# Mutating a minibinder against an Fe3+-citrate transport protein

The target was the periplasmic component of an ABC-type Fe3+-citrate transport system from Enterobacteriaceae.

Target sequence: MKKIISALGLLIATAGSAFATTYPLTIENCGYKETFTKAPERVVALGQNTVEILLLLGLQDKVVASAFWPTKVLPQLAEQNKKVKTLTVEIPTLESILAQNPDFVPAQLPLLLGPESKVAKREDLATVGVNSYMSPGMCATKKGVWRYVRQPPEALGYDLPL

Starting binder: GYEILEPYVYFENYLDEPDKAEDLLEDILDMYDLNDIDEFEVVHNGYRVKGKVLFKGKGFVWIILRTKNLRTGRRFVIVARVRKV

A model of the two together, with the target as the first chain:
């Protein structure tokens, strides 16, 4: 829990002062160096898990748009999600993303961001002044490793089969 | 056939048959040449499966399978990167 939320939360954490991240901030993410000169203010979030993490962090006011929703939003996040424009539930185009004037594009899957993406290469976003971020668990592909997004609470306890 | 590179499963409540997701994807990948088709629908092993090719890359394909268990009504979605072998 702390790993993904903390890393992304630090990048989108308040422009606020006392908790402030010192800028410029350079991080390495999935083998790519990202330099943030300020806190992100206009986020276009790609992939349901990435969007839902931002909503869980209470950052919906920073998220100007979202795209790529395989399933419905978690019911507990439905109200926060109303503040976020959904560009499409499908694969977005780079043009539709850039039309939102983002300063930050976090993404869930290699399909959405990276050298073999249908949507955006990180270098291309950098050329137009847009930071990007890949979910850290998705940096390295492990063949045949199944990833289950949004595990139910019962999977944590094991008490139900008892 | 296809080799599964990056399988992701999305579900809304509980997935009490994780092995069924893997078996279903493997079976579906044996039924189709994804270079020749963009969309398909099939009923297999009690599941209605609606499949779509999301992206044909260099040496791989991304697909989405939207599934419904016809006995229970439960749904899950598989998004996967696969490679023809």

All structures and effects on binding were computed, and none was tested experimentally.

## Step 1: V9I

If V9I was introduced into the binder, predicted binding weakened. Like valine, isoleucine lay against target W146 and Y148 in the binder's second strand and kept backbone hydrogen bonds to R147 and V149. These unchanged contacts did not explain the decline.

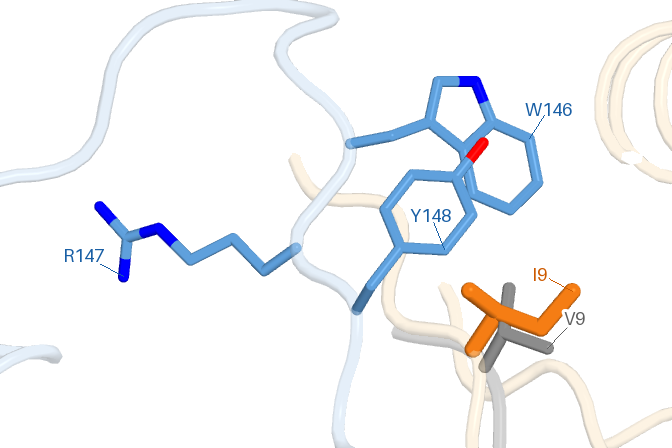
V9I near target W146, R147 and Y148, with the old side chain gray, the new one orange and target residues blue. Dashes in these pictures mark polar contacts in a single prediction; the discussion ignores those that don't recur across predictions.

## Step 2: F55K

Under F55K, predicted affinity went down. Lysine retained the fourth-strand phenylalanine's contacts with target L111 and K118 and added a hydrogen bond to the E116 backbone, but binder R81 lost its salt bridge to E116. An aromatic ring plausibly suited this leucine and lysine better than another positive charge.

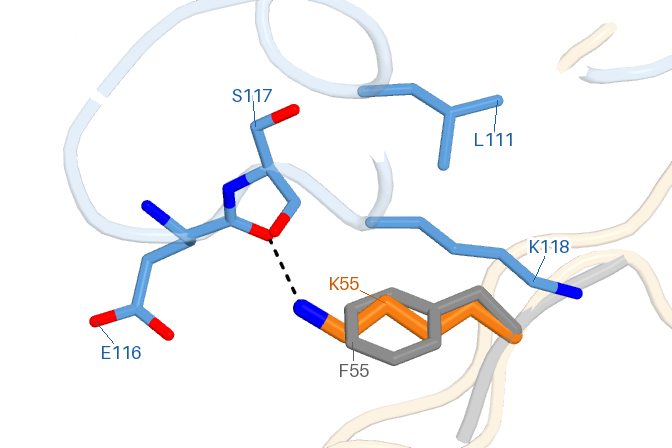
F55K with target L111, E116, S117 and K118.

## Step 3: L5E+E6D

With L5E+E6D, the modeled interaction was favored, and this variant became the current lead. Binder position 5, in the first strand, moved from target K143 to T141. The shorter acid at loop position 6 exchanged a hydrogen bond to T141 for hydrogen bonds to the K142 backbone and a salt bridge with R147. These links may have helped, though neither mutation was tried alone.

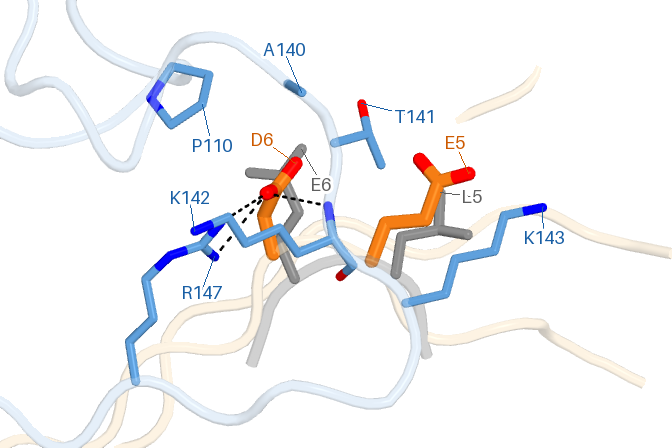
L5E+E6D with target T141, K142, K143 and R147.

## Step 4: Y8E+V9L+E12N

Following Y8E+V9L+E12N, the complex was predicted to be more stable, and all three mutations were carried forward. In the second strand, binder E8 gave up tyrosine's contact with target P110 but formed a salt bridge with R147 and hydrogen-bonded to Q108. L9 preserved valine's contacts. Loop residue 12 left target T71 to touch P153 and hydrogen-bond to the Q151 backbone, while binder F11 gained a backbone bond to V149. Charge complementarity and longer strand pairing probably contributed.

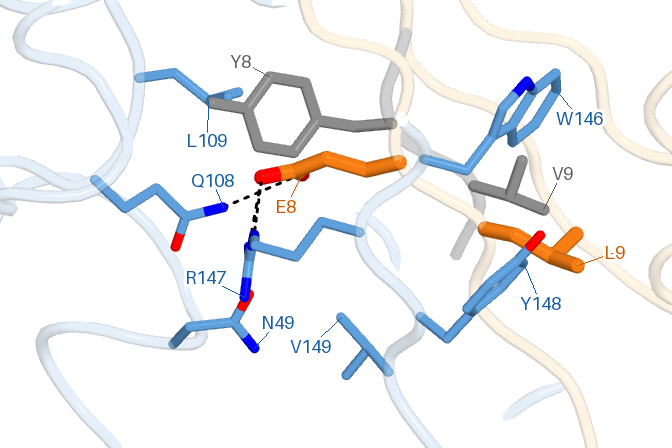
Y8E and V9L with target Q108, L109, W146, R147, Y148 and V149.

## Step 5: E3Q+I4L+A21E

For E3Q+I4L+A21E, predicted binding deteriorated sharply, and no reliable pose emerged. In the current lead, binder E3 had formed a salt bridge with target K143, I4 had bonded to G144 through its backbone, and helical A21 had grazed W146. Removing one charge or placing another beside the tryptophan could have been responsible.

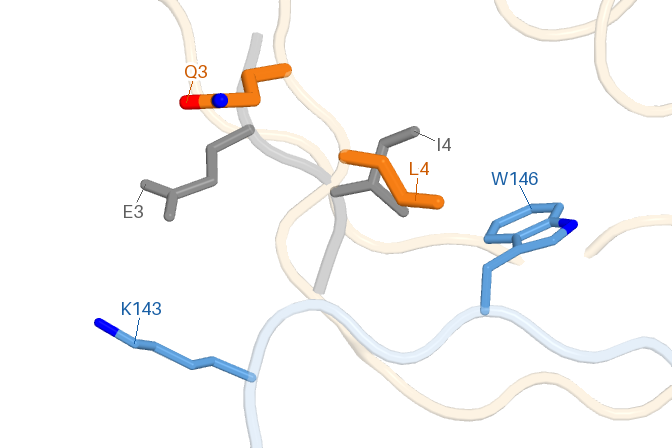
E3Q and I4L with target K143 and W146.

## Step 6: E8Y+L9V

If E8Y+L9V was introduced, modeled binding weakened greatly. Binder Y8 touched target M138 and hydrogen-bonded to R147, but the salt bridge and the bond to Q108 disappeared. V9 kept leucine's contacts. Because N12 remained, this reversal showed that the E8/L9 pair mattered in the current lead, without separating its members.

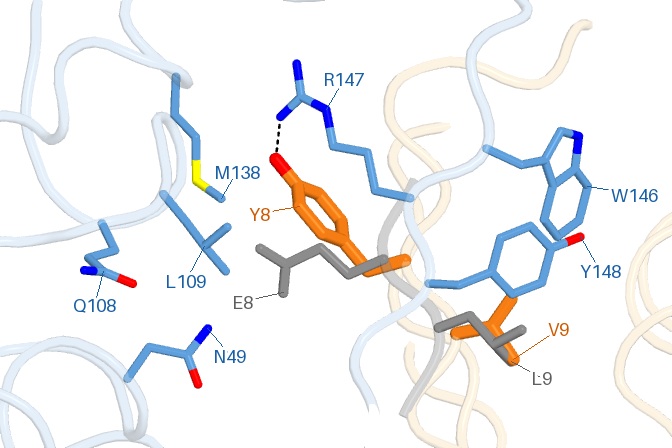
E8Y+L9V with target Q108, M138, W146, R147 and Y148.

## Step 7: E22K

Under E22K, computed affinity went up, and the variant became the current lead. This residue in the binder's first helix still rested on target W146 but lost its hydrogen bond to Y148, while neighboring A21 settled against W146. Lysine can interact favorably with an aromatic face, although the contacts did not establish that explanation.

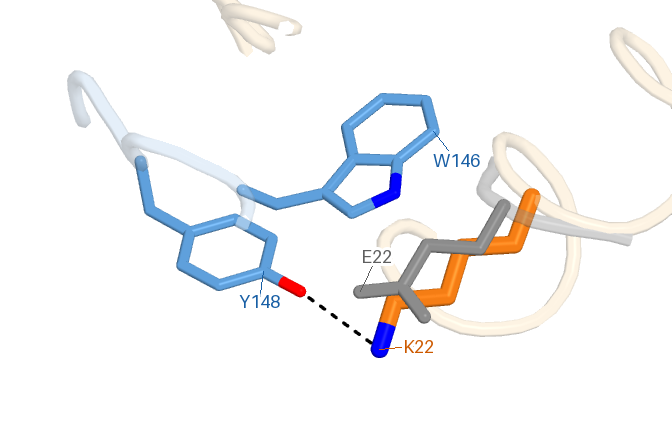
E22K with target W146 and Y148.

## Step 8: N12H+W62D+R75V

With N12H+W62D+R75V, the predicted interaction was essentially unaffected, and the current lead was retained. Binder H12 kept target Q151 and P153 but lost a backbone hydrogen bond to R150. In the fifth strand, D62 held only L111 of tryptophan's partners L109, P110 and L111. In the sixth, V75 kept L156 and Y158 but lost G157. Why these losses were tolerated was unclear.

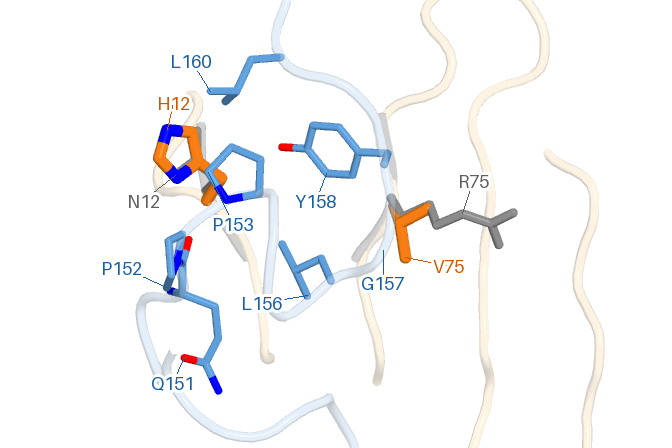
N12H and R75V with target Q151, P153, L156, G157 and Y158.

## Step 9: L9K+R75A

For L9K+R75A, predicted binding fell steeply, leaving no trustworthy pose. Binder L9 had nestled against target W146 and Y148, and R75 against L156, G157 and Y158. Since a variant carrying V75 had been tolerated, a charge in the hydrophobic site at position 9 was the likelier, though unproven, cause.

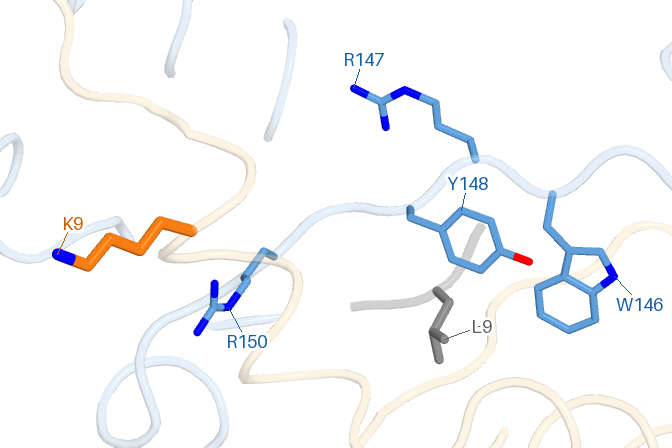
L9K laid onto the earlier design's pose, with target W146, R147, Y148 and R150.

## Step 10: E8T+L9Y+K22E

Following E8T+L9Y+K22E, the modeled complex was less stable. Binder T8 lost the salt bridge to target R147, Y9 lost the backbone bonds to R147 and V149, and both Y9 and E22 only brushed W146. The paired strands appeared to loosen, but no single mutation could be blamed.

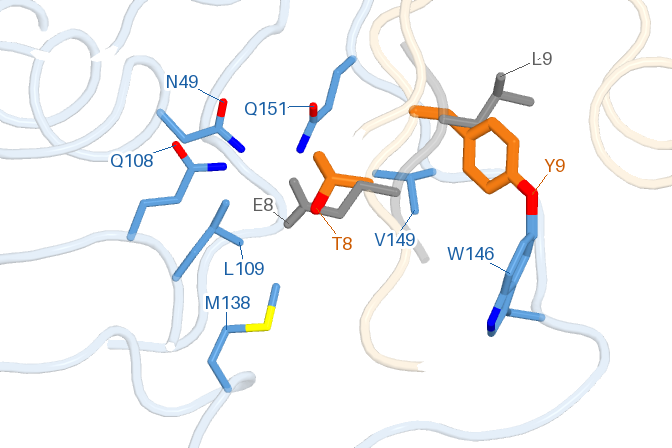
E8T and L9Y with target Q108, L109, M138, W146 and V149.

## Step 11: E3R+V77T

If E3R+V77T was introduced, predicted binding weakened. Binder R3 replaced the salt bridge to target K143 with a close approach of like charges, and I4 lost its backbone bond to G144. In the sixth strand, T77 only skimmed target T71, against which valine had packed. Either repulsion or looser packing could have contributed.

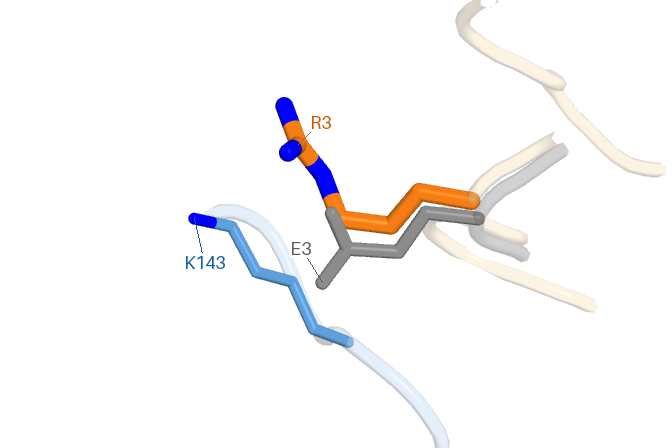
E3R with target K143.

## Step 12: E5D

Under E5D, expected affinity went down. The shorter acid still touched target T141, but binder E3 lost its salt bridge to K143, and binder R83 approached that same positive charge. The cost therefore seemed indirect.

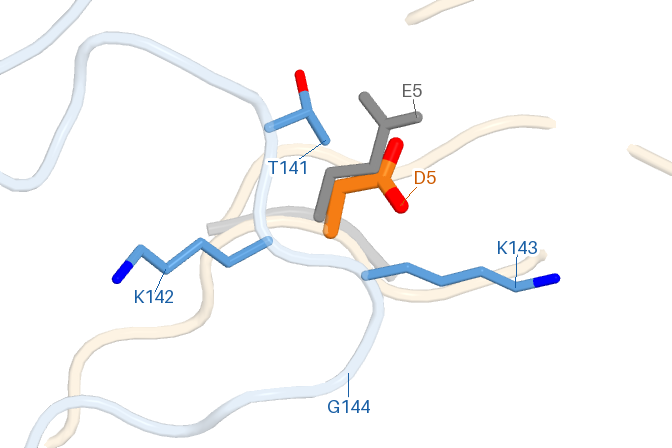
E5D with target T141, K142, K143 and G144.

## Step 13: I78R

With I78R, the computed interaction was strongly disfavored. The sixth-strand isoleucine had packed against target W146, whereas arginine found no lasting partner. The binder shifted, losing contacts from I4 to target G144 and from E5 and D6 to T141. A long, charged side chain apparently disrupted the nonpolar surface around the tryptophan.

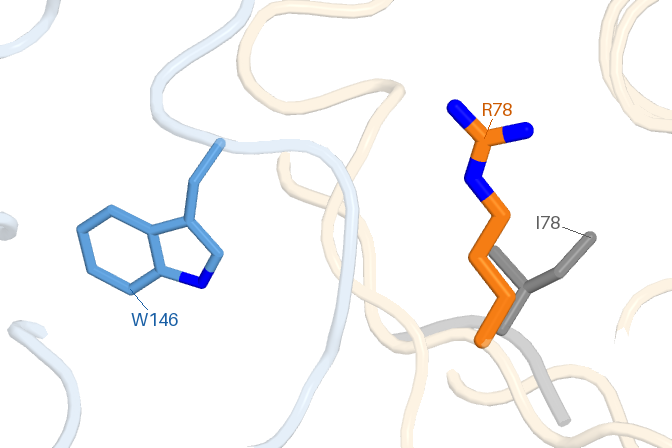
I78R with target W146.

## Step 14: V77T

Following V77T alone, the complex was predicted to be less stable. Threonine still touched target T71, but binder F11 lost its packing on V149 and N12 its hydrogen bond to Q151. Replacing a methyl with a hydroxyl may have unsettled nearby packing. This also meant that E3R could not be assigned the decline in step 11.

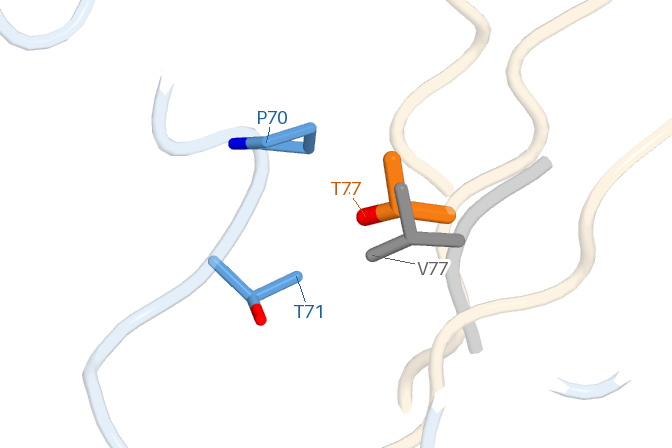
V77T with target P70 and T71.

## Step 15: P7I+L70V

For P7I+L70V, modeled binding deteriorated. At binder loop position 7, isoleucine kept target W146 and the backbone bond to R147 but traded V145 for G144. Binder position 70, also in a loop, had no persistent target contact before or after. Proline's rigidity may have helped align the following strand, although its role was not isolated.

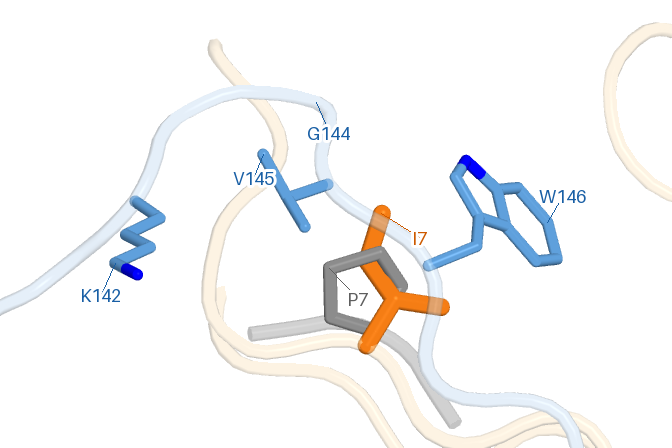
P7I with target K142, G144, V145 and W146.

## What the target wants from a binder

The best design came from step 7 and carried L5E+E6D+Y8E+V9L+E12N+E22K. Its predicted binding was far better than that of the starting design, and its interface was modeled with confidence.

Final binder: GYEIEDPELYFNNYLDEPDKAKDLLEDILDMYDLNDIDEFEVVHNGYRVKGKVLFKGKGFVWIILRTKNLRTGRRFVIVARVRKV

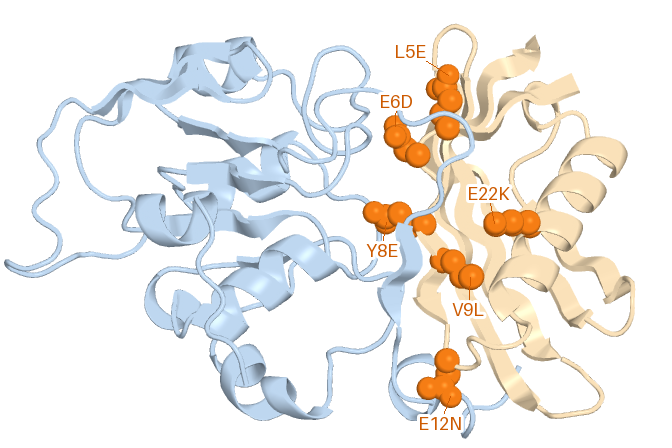
The final complex, with the target pale blue, the binder pale orange and side chains that differ from the start as orange spheres.

The predictions favored an interface built on backbone pairing between binder residues 7–11 and target R147–Q151. Around target W146 and Y148, they favored nonpolar binder residues, notably L9 and I78 alongside P7, with lysine preferred over glutamate at position 22. The best design also placed acids toward the target's basic residues: E3 at K143, D6 along the K142 backbone and E8 at R147. Glutamate outperformed aspartate at binder position 5, while F55 suited target L111 and K118, and V77 suited T71.

The predictions argued against arginine at binder position 78, lysine at 55 and threonine at 77. Less certainly, because these changes came in combinations, they disfavored a charged or aromatic residue at position 9 and removal of the acids at 3 and 8.